# Mutating a nanobody against a DUF1857 family protein

The target is a DUF1857 family protein from Gammaproteobacteria, possibly a single domain of it: MLHFEHTIVINEPRQPAHERIDIESLWKALLFRARYPGHFNPALKCRLLNEQENSFTRVIIAGEMELHDEVTLIPGQEIRTLIDGRHQSMHAESVTRIEQPAPGVLQIRFIYRRDSLGEQGGIDADAYLKSAYVQNDREAVATIREMIAHGWSAAHM

The starting binder is a 120-residue nanobody: EVQLAESGGGLVEPGGSLRLSCAASGRTSGIVNMGWGRQAPGKQRELVATISSRGSTYYVDSVKGRFTISRDNAKNTVYLQMNSLKPEDTAVYYCNAVTLSGGIIIGISWGQGTQVTVSS

Predicted structure:
Amino acid sequence: MLHFEHTIVINEPRQPAHERIDIESLWKALLFRARYPGHFNPALKCRLLNEQENSFTRVIIAGEMELHDEVTLIPGQEIRTLIDGRHQSMHAESVTRIEQPAPGVLQIRFIYRRDSLGEQGGIDADAYLKSAYVQNDREAVATIREMIAHGWSAAHM
Amino acid sequence: EVQLAESGGGLVEPGGSLRLSCAASGRTSGIVNMGWGRQAPGKQRELVATISSRGSTYYVDSVKGRFTISRDNAKNTVYLQMNSLKPEDTAVYYCNAVTLSGGIIIGISWGQGTQVTVSS
């Protein structure tokens, strides 16, 4: 089982006001990413099923594979996902958590737990997966910053 | 399943250039990263360069400034332009693809490899 986490700082204490992102905007943008990943990367489109106030299912088509990703929300705080390996071809869990560890600091903690790939041809495949997850999250945060800087809001959905 | 087909390997003199290509086929939906690893004789395979679907790149220090990775998303093809080749670049070069679905990376696929030999 591969298990790791990382953080991305959103606001620093002395950051200029126009560069700061409020928690509500950040939450809405993270929820938007969770519901409509295709807007971040068209290759990642999914369909939504079983929508409830604080949960939904993402049906992910990856070539021949169909995966059901159960999403649970703690509004304004966390987005949790589960692909249950007991009933599907892989197991994967994630947590995306908004944190305020100190005054003026806003950050996102990403936590991943999934099936390990081990070594493949002498390369540590798990280390490669970790770097790909981190890179993907950094790109998503950069996209969120651009969207918010250009006036995006959930109302435009 | 993603299938990867490498090409462009060969024998070249020091200081020369080669361009590797890798086309992905099959279940290519959700490919978000493509890249190259290499394995020199008697060494572990190492990651050489990667590129995301949005164009973000990584290079191992030993190739920075000499190698350039690029990607054609419409063709699911990645290229490695290798300039100023050195004998220490001699290796089997392996293409890879990383598939991401719904914010969760689901796998890595590797090609069969193409030989690059740099010798005088």
């Amino acid at each position: 089982m591969l298990h790791f986490e990382h953080t991305i700082v959103i606001n620093e204490p002395r950051q200029p006001a126009h560069e700061r992102i409020d928690i509500e905007s950040l939450w809405k943008a993270l929820l938007f990413r969770a519901r409509y990943p295709g807007h971040f990367n068209p290759a990642l489109k999914c369909r939504l099923l079983n929508e409830q106030e604080n949960s939904f299912t993402r049906v992910i088509i990856a070539g021949e594979m169909e995966l059901h990703d159960e999403v649970t929300l703690i509004p304004g705080q966390e987005i949790r996902t589960l692909i249950d390996g007991r009933h599907q071809s892989m197991h994967a869990e994630s947590v995306t958590r908004i944190e305020q560890p100190a005054p003026g600091v806003l950050q996102i903690r990403f936590i991943y737990r999934r099936d390990s790939l081990g070594e493949q041809g002498g390369i540590d495949a798990d280390a490669y997966l970790k770097s790909a997850y981190v890179q993907n999250d950094r790109e998503a945060v950069a996209t969120i910053r651009e969207m918010i800087a250009h006036g995006w809001s959930a109302a435009h959905m | 399943e993603v299938q990867l087909a490498e090409s462009g390997g060969g024998l070249v003199e020091p200081g020369g250039s080669l361009r590797l290509s890798c086309a992905a086929s099959g279940r290519t939906s959700g490919i978000v990263n493509m890249g190259w690893g290499r394995q020199a004789p008697g060494k572990q395979r190492e990651l050489v360069a990667t590129i995301s679907s949005r164009g973000s790149t990584y290079y191992v220090d030993s190739v920075k400034g000499r190698f350039t990775i690029s990607r054609d998303n419409a063709k699911n093809t990645v290229y490695l332009q290798m300039n100023s080749l050195k004998p220490e670049d001699t290796a089997v070069y392996y293409c890879n693809a990383v598939t991401l679905s719904g914010g969760i990376i689901i796998g890595i696929s590797w090609g069969q490899g193409t030989q690059v030999t740099v010798s005088s």

The site combines a helical stretch of the target, from Ala125 to Thr143, with strands bearing Arg58, Met65, Ile83 and Arg114. At the start, the nanobody's CDR3 lays hydrophobic side chains against both, CDR2 hydrogen-bonds to target Gln135 and Glu139, and the framework rests on target Ile123 and Tyr128. Residues are numbered sequentially along each chain, without an antibody scheme.

Every structure here is a computer model, and every effect on binding is predicted from those models, not measured. Each step mutates the incumbent, the best design so far.

## 1. Tyr58 to Val

Binder Tyr58, in CDR2, has no steady contact with the target. Replacing it with valine is predicted to improve affinity, and the mutant becomes the incumbent.

Val58 makes no steady contact either, and binder Ile105 loses a backbone hydrogen bond to target Tyr133. The contacts do not explain the gain.

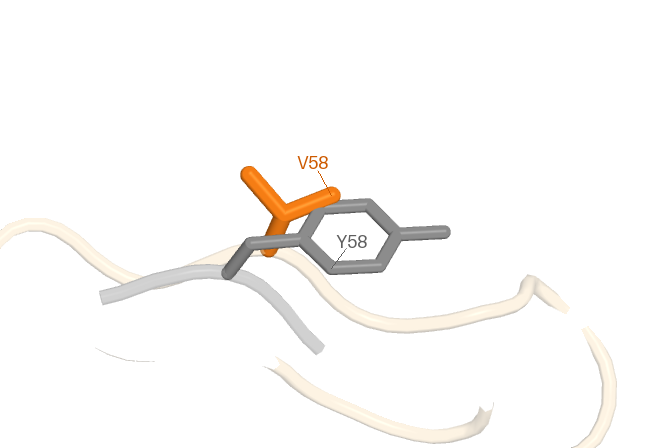
Tyr58 to Val, with the old side chain gray and the new one orange; target residues, blue in these close-ups, are too distant to appear here. The close-ups each come from a single predicted structure, whose polar contacts are dashed; the text counts only contacts that most of the models share.

## 2. Val32 to Thr

Binder Val32, in CDR1, only grazes target Asn41. With threonine here, predicted binding is far down on the incumbent, so valine stays.

Thr32 brushes target Asn41 and Ala43, while in CDR3, Asn96 and Val98 lose target Tyr128 and Leu100 loses target Leu44. Threonine has valine's shape but swaps a methyl for a hydroxyl, so this position may need a nonpolar group to help seat CDR3.

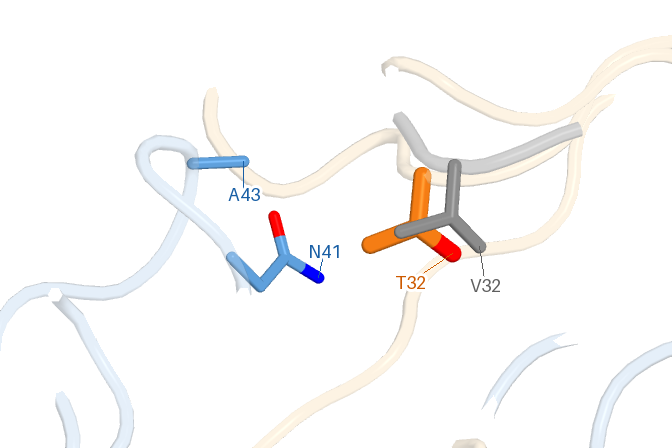
Val32 to Thr, beside target Asn41 and Ala43.

## 3. Ile108 to Phe

Binder Ile108, in CDR3, sits against target Leu117, Ala125, Tyr128 and Leu129. The computed verdict on phenylalanine is greatly reduced binding, and the mutation is dropped.

Phe108 keeps most of these neighbors but trades Ala125 for Gln120, and framework Arg45 loses its hold on target Gly121. The rigid ring is probably too bulky for this corner and displaces the surrounding interface.

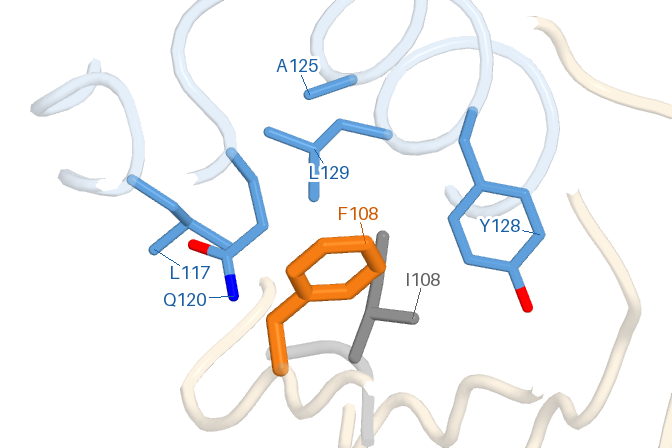
Ile108 to Phe, among target Leu117, Gln120, Ala125, Tyr128 and Leu129.

## 4. Ser101 to Met

Binder Ser101, in CDR3, hydrogen-bonds to the backbone of target Ile61. Methionine is predicted to improve affinity greatly, giving a new incumbent that carries Val58 and Met101.

Met101 packs against target Ile60, Ile61, Ala62, Met65 and Leu67. The nanobody also shifts, bringing its Ser29 onto target Ala62 and its Asn33 onto target Ala132. A long, flexible, nonpolar side chain suits this greasy patch, and covering it likely outweighs the lost hydrogen bond.

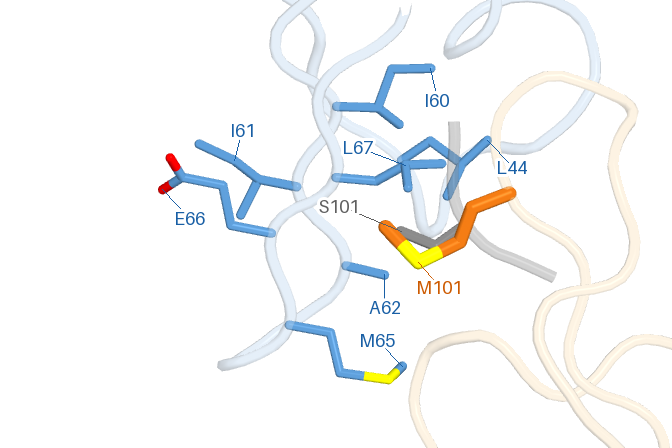
Ser101 to Met, with target Ile60, Ile61, Ala62, Met65 and Leu67.

## 5. Arg27 to Tyr and Gly30 to Ser

Both binder positions lie in CDR1, where Arg27 skims target Met65 and Gly30 skims Ala62 and Met65. With tyrosine and serine in their places, modelled binding falls far below the incumbent's, and neither is kept.

Tyr27 packs against target Glu64 and hydrogen-bonds to it, while Ser30 adds nothing new. Binder Asn33 loses target Ala132, and Thr99 loses target Met65. The loop may need glycine's flexibility, but either mutation could be responsible.

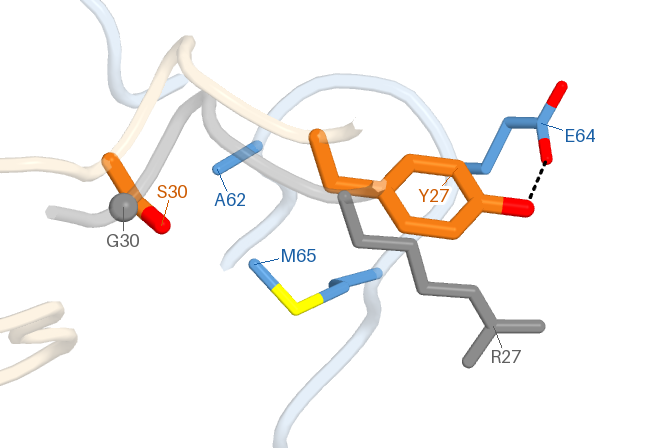
Arg27 to Tyr and Gly30 to Ser, near target Ala62, Glu64 and Met65.

## 6. Gly30 to Asn and Ile104 to Leu

Binder Gly30 lies lightly against target Ala62 and Met65, while Ile104, in CDR3, rests on target Ile83, Ala92 and Ser94. The verdict on this pair is much weaker predicted binding, so the incumbent stands.

Asn30 meets target Ala62, which binder Ser29 loses. Leu104 keeps Ala92 but exchanges Ile83 and Ser94 for Met90 and Arg114. This large loss and the previous one share the removal of Gly30, which casts suspicion on that change without isolating it.

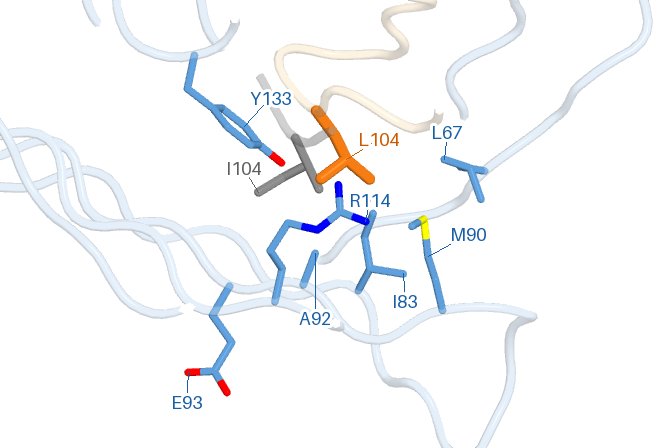
Ile104 to Leu, with target Ile83, Met90, Ala92 and Arg114.

## 7. Gly103 to Met

Binder Gly103, in CDR3, makes only glancing contact with target Tyr112 and Tyr133. Methionine here is expected to weaken affinity, and glycine stays.

Met103 reaches target Ala34, but the binder's backbone hydrogen bonds from Gly102 to target Arg58 and from Ile106 to target Arg114 disappear. Making room for a side chain probably distorts the loop.

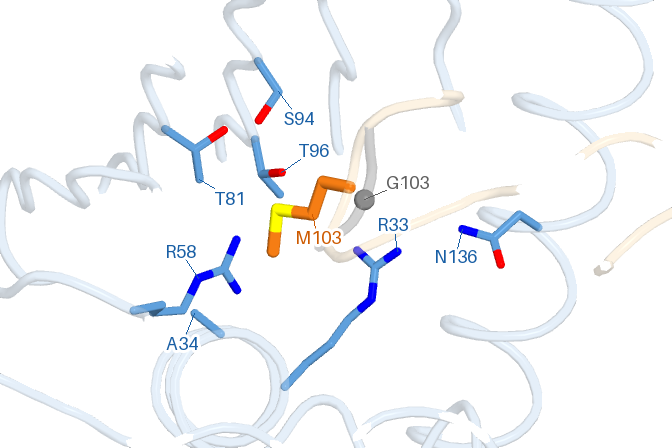
Gly103 to Met, near target Arg33, Ala34 and Arg58.

## 8. Asn33 to Leu

Binder Asn33, in CDR1, leans on target Ala132. With leucine, predicted binding is level with the incumbent's, and the mutation is not adopted.

Leu33 touches both Ala132 and Gln135 on the target helix, while binder Arg54 loses its hydrogen bond to target Thr143 and Ile104 loses target Ser94. A nonpolar side chain suits an alanine neighbor, but the losses may cancel that benefit.

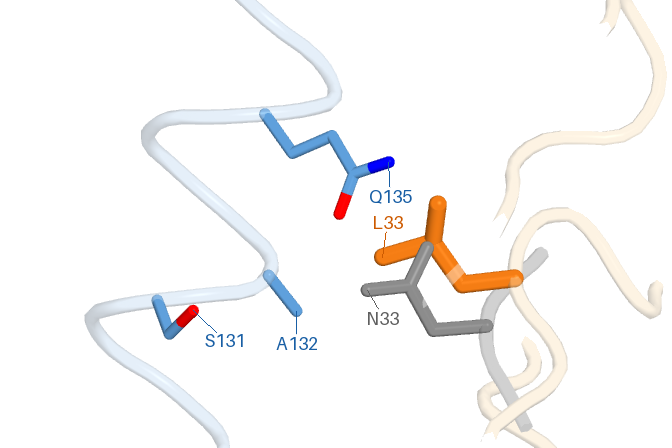
Asn33 to Leu, facing target Ser131, Ala132 and Gln135.

## 9. Ser29 to Ala and Ile108 to Leu

Binder Ser29 contacts target Ala62, and Ile108 now rests on target Tyr128 and Leu129. The computed verdict on alanine and leucine together is essentially unchanged binding, so the incumbent remains.

Ala29 still meets Ala62, suggesting that the serine hydroxyl is dispensable. Leu108 keeps Leu129 but loses Tyr128. Unlike phenylalanine, leucine adds no bulk, which may be why it is tolerated.

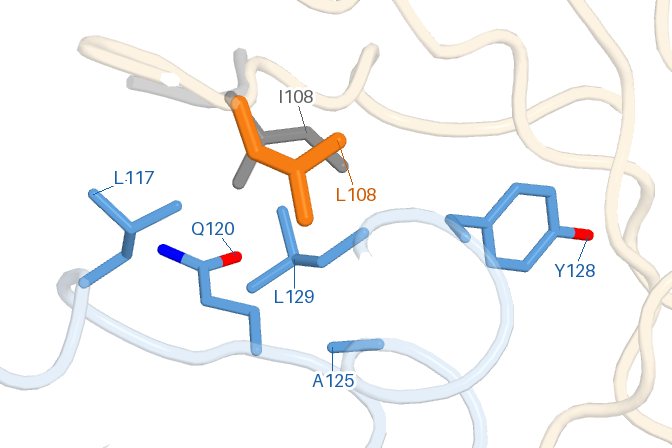
Ile108 to Leu, near target Leu117, Tyr128 and Leu129.

## 10. Asn33 to Met and Arg54 to Thr

Binder Asn33 touches target Ala132. Arg54, in CDR2, forms a salt bridge with target Glu139 and hydrogen-bonds to Thr143 and the backbones of Phe40 and Glu139. Methionine and threonine together are predicted to weaken affinity, and both are discarded.

Met33 covers target Ala132 and Gln135, as leucine did. Thr54 retains only a hydrogen bond to Glu139. Losing arginine's charge and reach is a plausible cause, although neither mutation is tested alone.

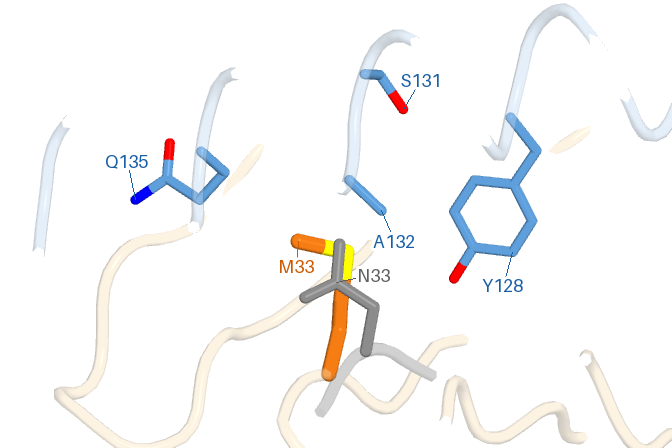
Asn33 to Met, beside target Ala132 and Gln135.

## 11. Val98 to Ile and Thr99 to Tyr

In the binder's CDR3, Val98 contacts target Ala132 and Thr99 contacts target Met65. With both enlarged, modelled binding is down against the incumbent, and the pair is left behind.

Ile98 adds target Tyr128, and Tyr99 stays on Met65. Further along the loop, binder Ile106 loses target Leu67 and its backbone hydrogen bond to target Arg114. Extra bulk at either position may push CDR3 out of place.

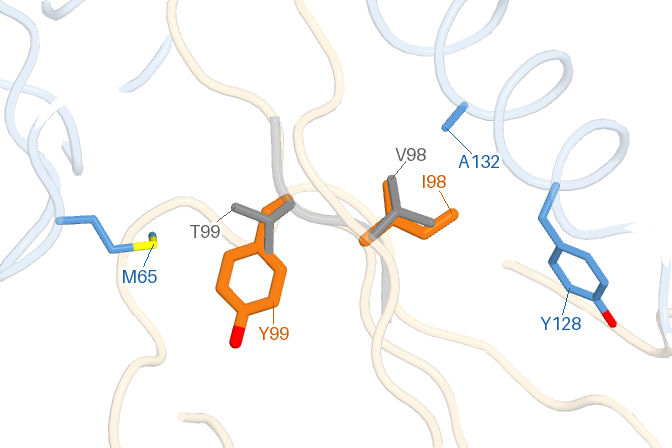
Val98 to Ile and Thr99 to Tyr, with target Met65, Tyr128 and Ala132.

## 12. Thr50 to Asn

Binder Thr50, in CDR2, just brushes target Tyr128 and Ser131. The verdict on asparagine is about the same predicted binding, so threonine stays.

Asn50 grazes the same residues plus Gln135, and nothing changes elsewhere. One small polar side chain seems as good as the other at this loose contact.

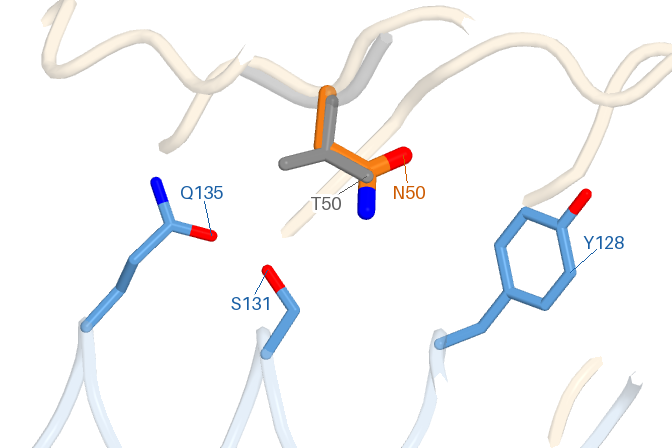
Thr50 to Asn, near target Tyr128, Ser131 and Gln135.

## 13. Ile104 to Met

Binder Ile104 lies on target Ile83, Ala92 and Ser94. Methionine is predicted to leave affinity about as it is, and the incumbent is retained.

Met104 keeps those partners and extends to target Glu93, Tyr112 and Tyr133, while binder Ile106 loses its backbone hydrogen bond to target Arg114. The flexible chain appears to fit, but wider contact brings no net predicted gain.

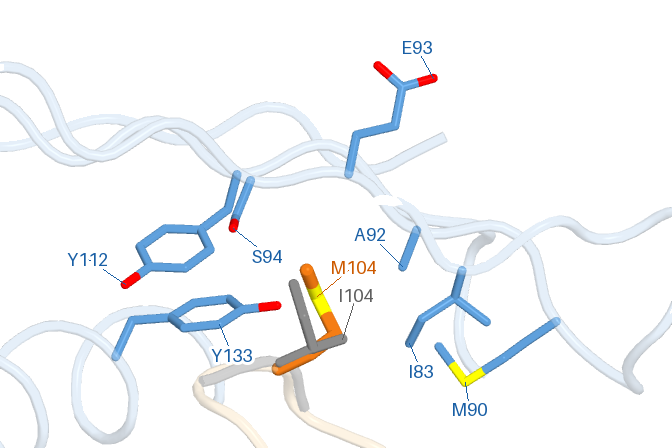
Ile104 to Met, among target Ile83, Ala92, Glu93, Ser94, Tyr112 and Tyr133.

## 14. Thr50 to Arg and Gly103 to Arg

Binder Thr50 grazes target Tyr128 and Ser131, and Gly103 grazes target Tyr112 and Tyr133. With arginine at both, computed binding drops below the incumbent's, and neither carries forward.

Arg50 hydrogen-bonds to target Ser131 and Gln135. Arg103 forms a salt bridge with target Asp137 and hydrogen-bonds to Thr96 and Tyr112, but sits close to the positive charge of target Arg33. As in step 7, binder Gly102 loses its bond to target Arg58. Repulsion and loop distortion may outweigh the new bonds, though Arg50 could share the blame.

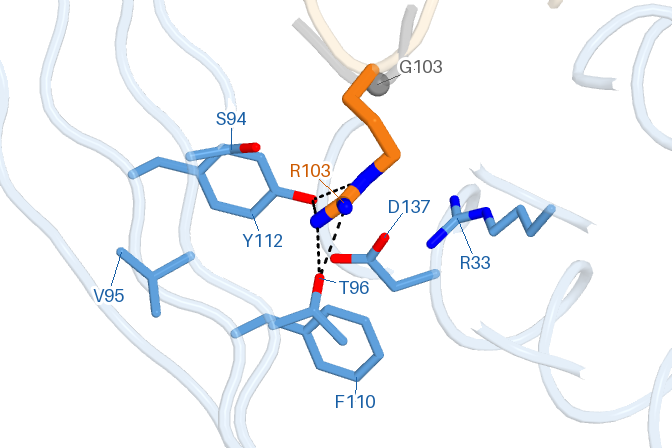
Gly103 to Arg, with target Arg33, Thr96, Tyr112 and Asp137.

## 15. Asn33 to Ile and Ile104 to Met

Binder Asn33 rests on target Ala132, and Ile104 on target Ile83, Ala92 and Ser94. The computed verdict on this pair is improved binding, and both join Val58 and Met101 in a new incumbent.

Ile33 packs against target Ala132 and Gln135, Met104 against Ile83, Ala92 and Tyr133, and binder Ile105 gains target Ala132. Met104 alone made no predicted difference, so the gain likely comes from Ile33 or the combination. Leucine reached the same partners without a gain, so isoleucine's branching near the backbone may matter.

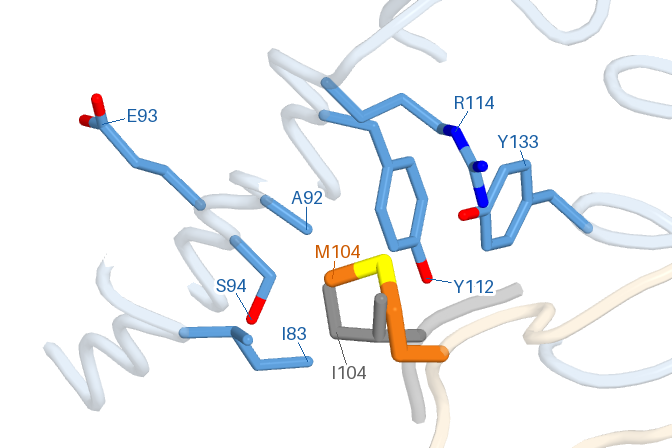
Ile104 to Met, shown with target Ile83, Ala92 and Tyr133.

## 16. Ile108 to Gly

Binder Ile108 now contacts target Leu117, Tyr128 and Leu129. Removing its side chain is predicted to leave affinity roughly unchanged, and the incumbent stays.

Gly108 merely skims target Leu117, Gln120 and Tyr128, while binder Arg54 regains its hydrogen bond to target Thr143. Isoleucine's packing apparently adds little or is easily offset. Taken with leucine and phenylalanine, this suggests that excess bulk is the main risk here.

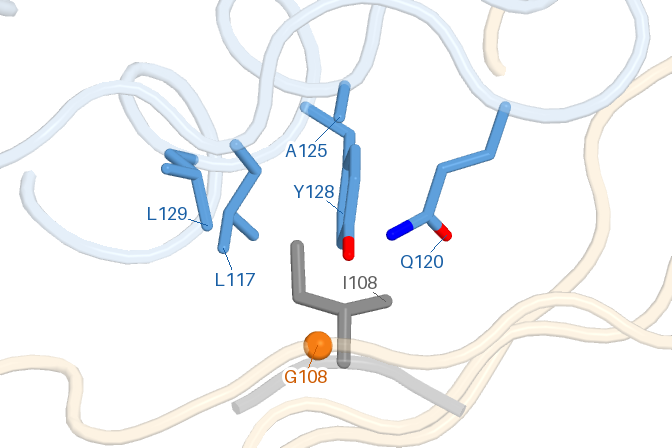
Ile108 to Gly, near target Leu117, Gln120 and Tyr128.

## The final design and what the target wants

The best design comes from step 15 and carries Asn33 to Ile, Tyr58 to Val, Ser101 to Met and Ile104 to Met. It is predicted to bind far better than the starting nanobody, and its modelled interface is a confident one.

Its sequence is: EVQLAESGGGLVEPGGSLRLSCAASGRTSGIVIMGWGRQAPGKQRELVATISSRGSTVYVDSVKGRFTISRDNAKNTVYLQMNSLKPEDTAVYYCNAVTLMGGMIIGISWGQGTQVTVSS

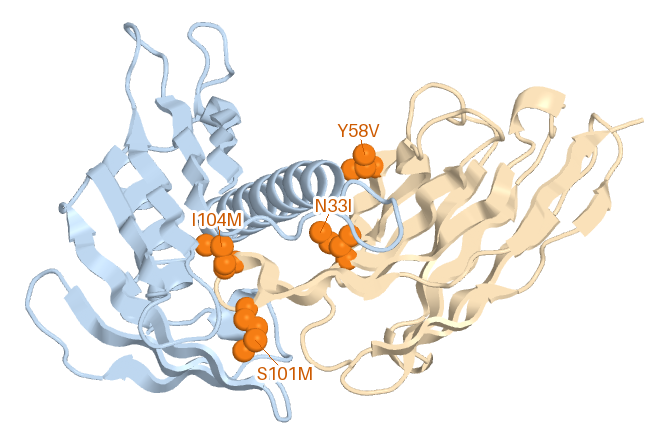
The final complex, with the target pale blue, the binder pale orange and the side chains that differ from the start as orange spheres.

Above all, the predictions favor a long, nonpolar side chain at binder position 101, where methionine covers target Ile60, Ala62, Met65 and Leu67. They also favor Ile33 against target Ala132 and Gln135, paired with Met104 against target Ile83, Ala92 and Tyr133. Valine is preferred to tyrosine at binder position 58, and in the final model it reaches target Gln135.

The rest of the modelled interface relies on binder Ile105 against target Leu129, Ala132 and Tyr133, and on backbone hydrogen bonds from CDR3 to target Arg58 and Arg114. Polar Ser52 and Arg54 in CDR2 meet target Glu139, and framework Leu47 and Trp110 cover target Tyr128. Binder position 50 accepts either threonine or asparagine.

The predictions argue against threonine at binder position 32, a bulky ring at 108 and a large side chain in place of Gly103. On weaker evidence from paired mutations, they also favor keeping Gly30, Arg54 and compact residues at 98 and 99. New contacts alone are a poor guide, since several mutations add them while the surrounding loops lose their own.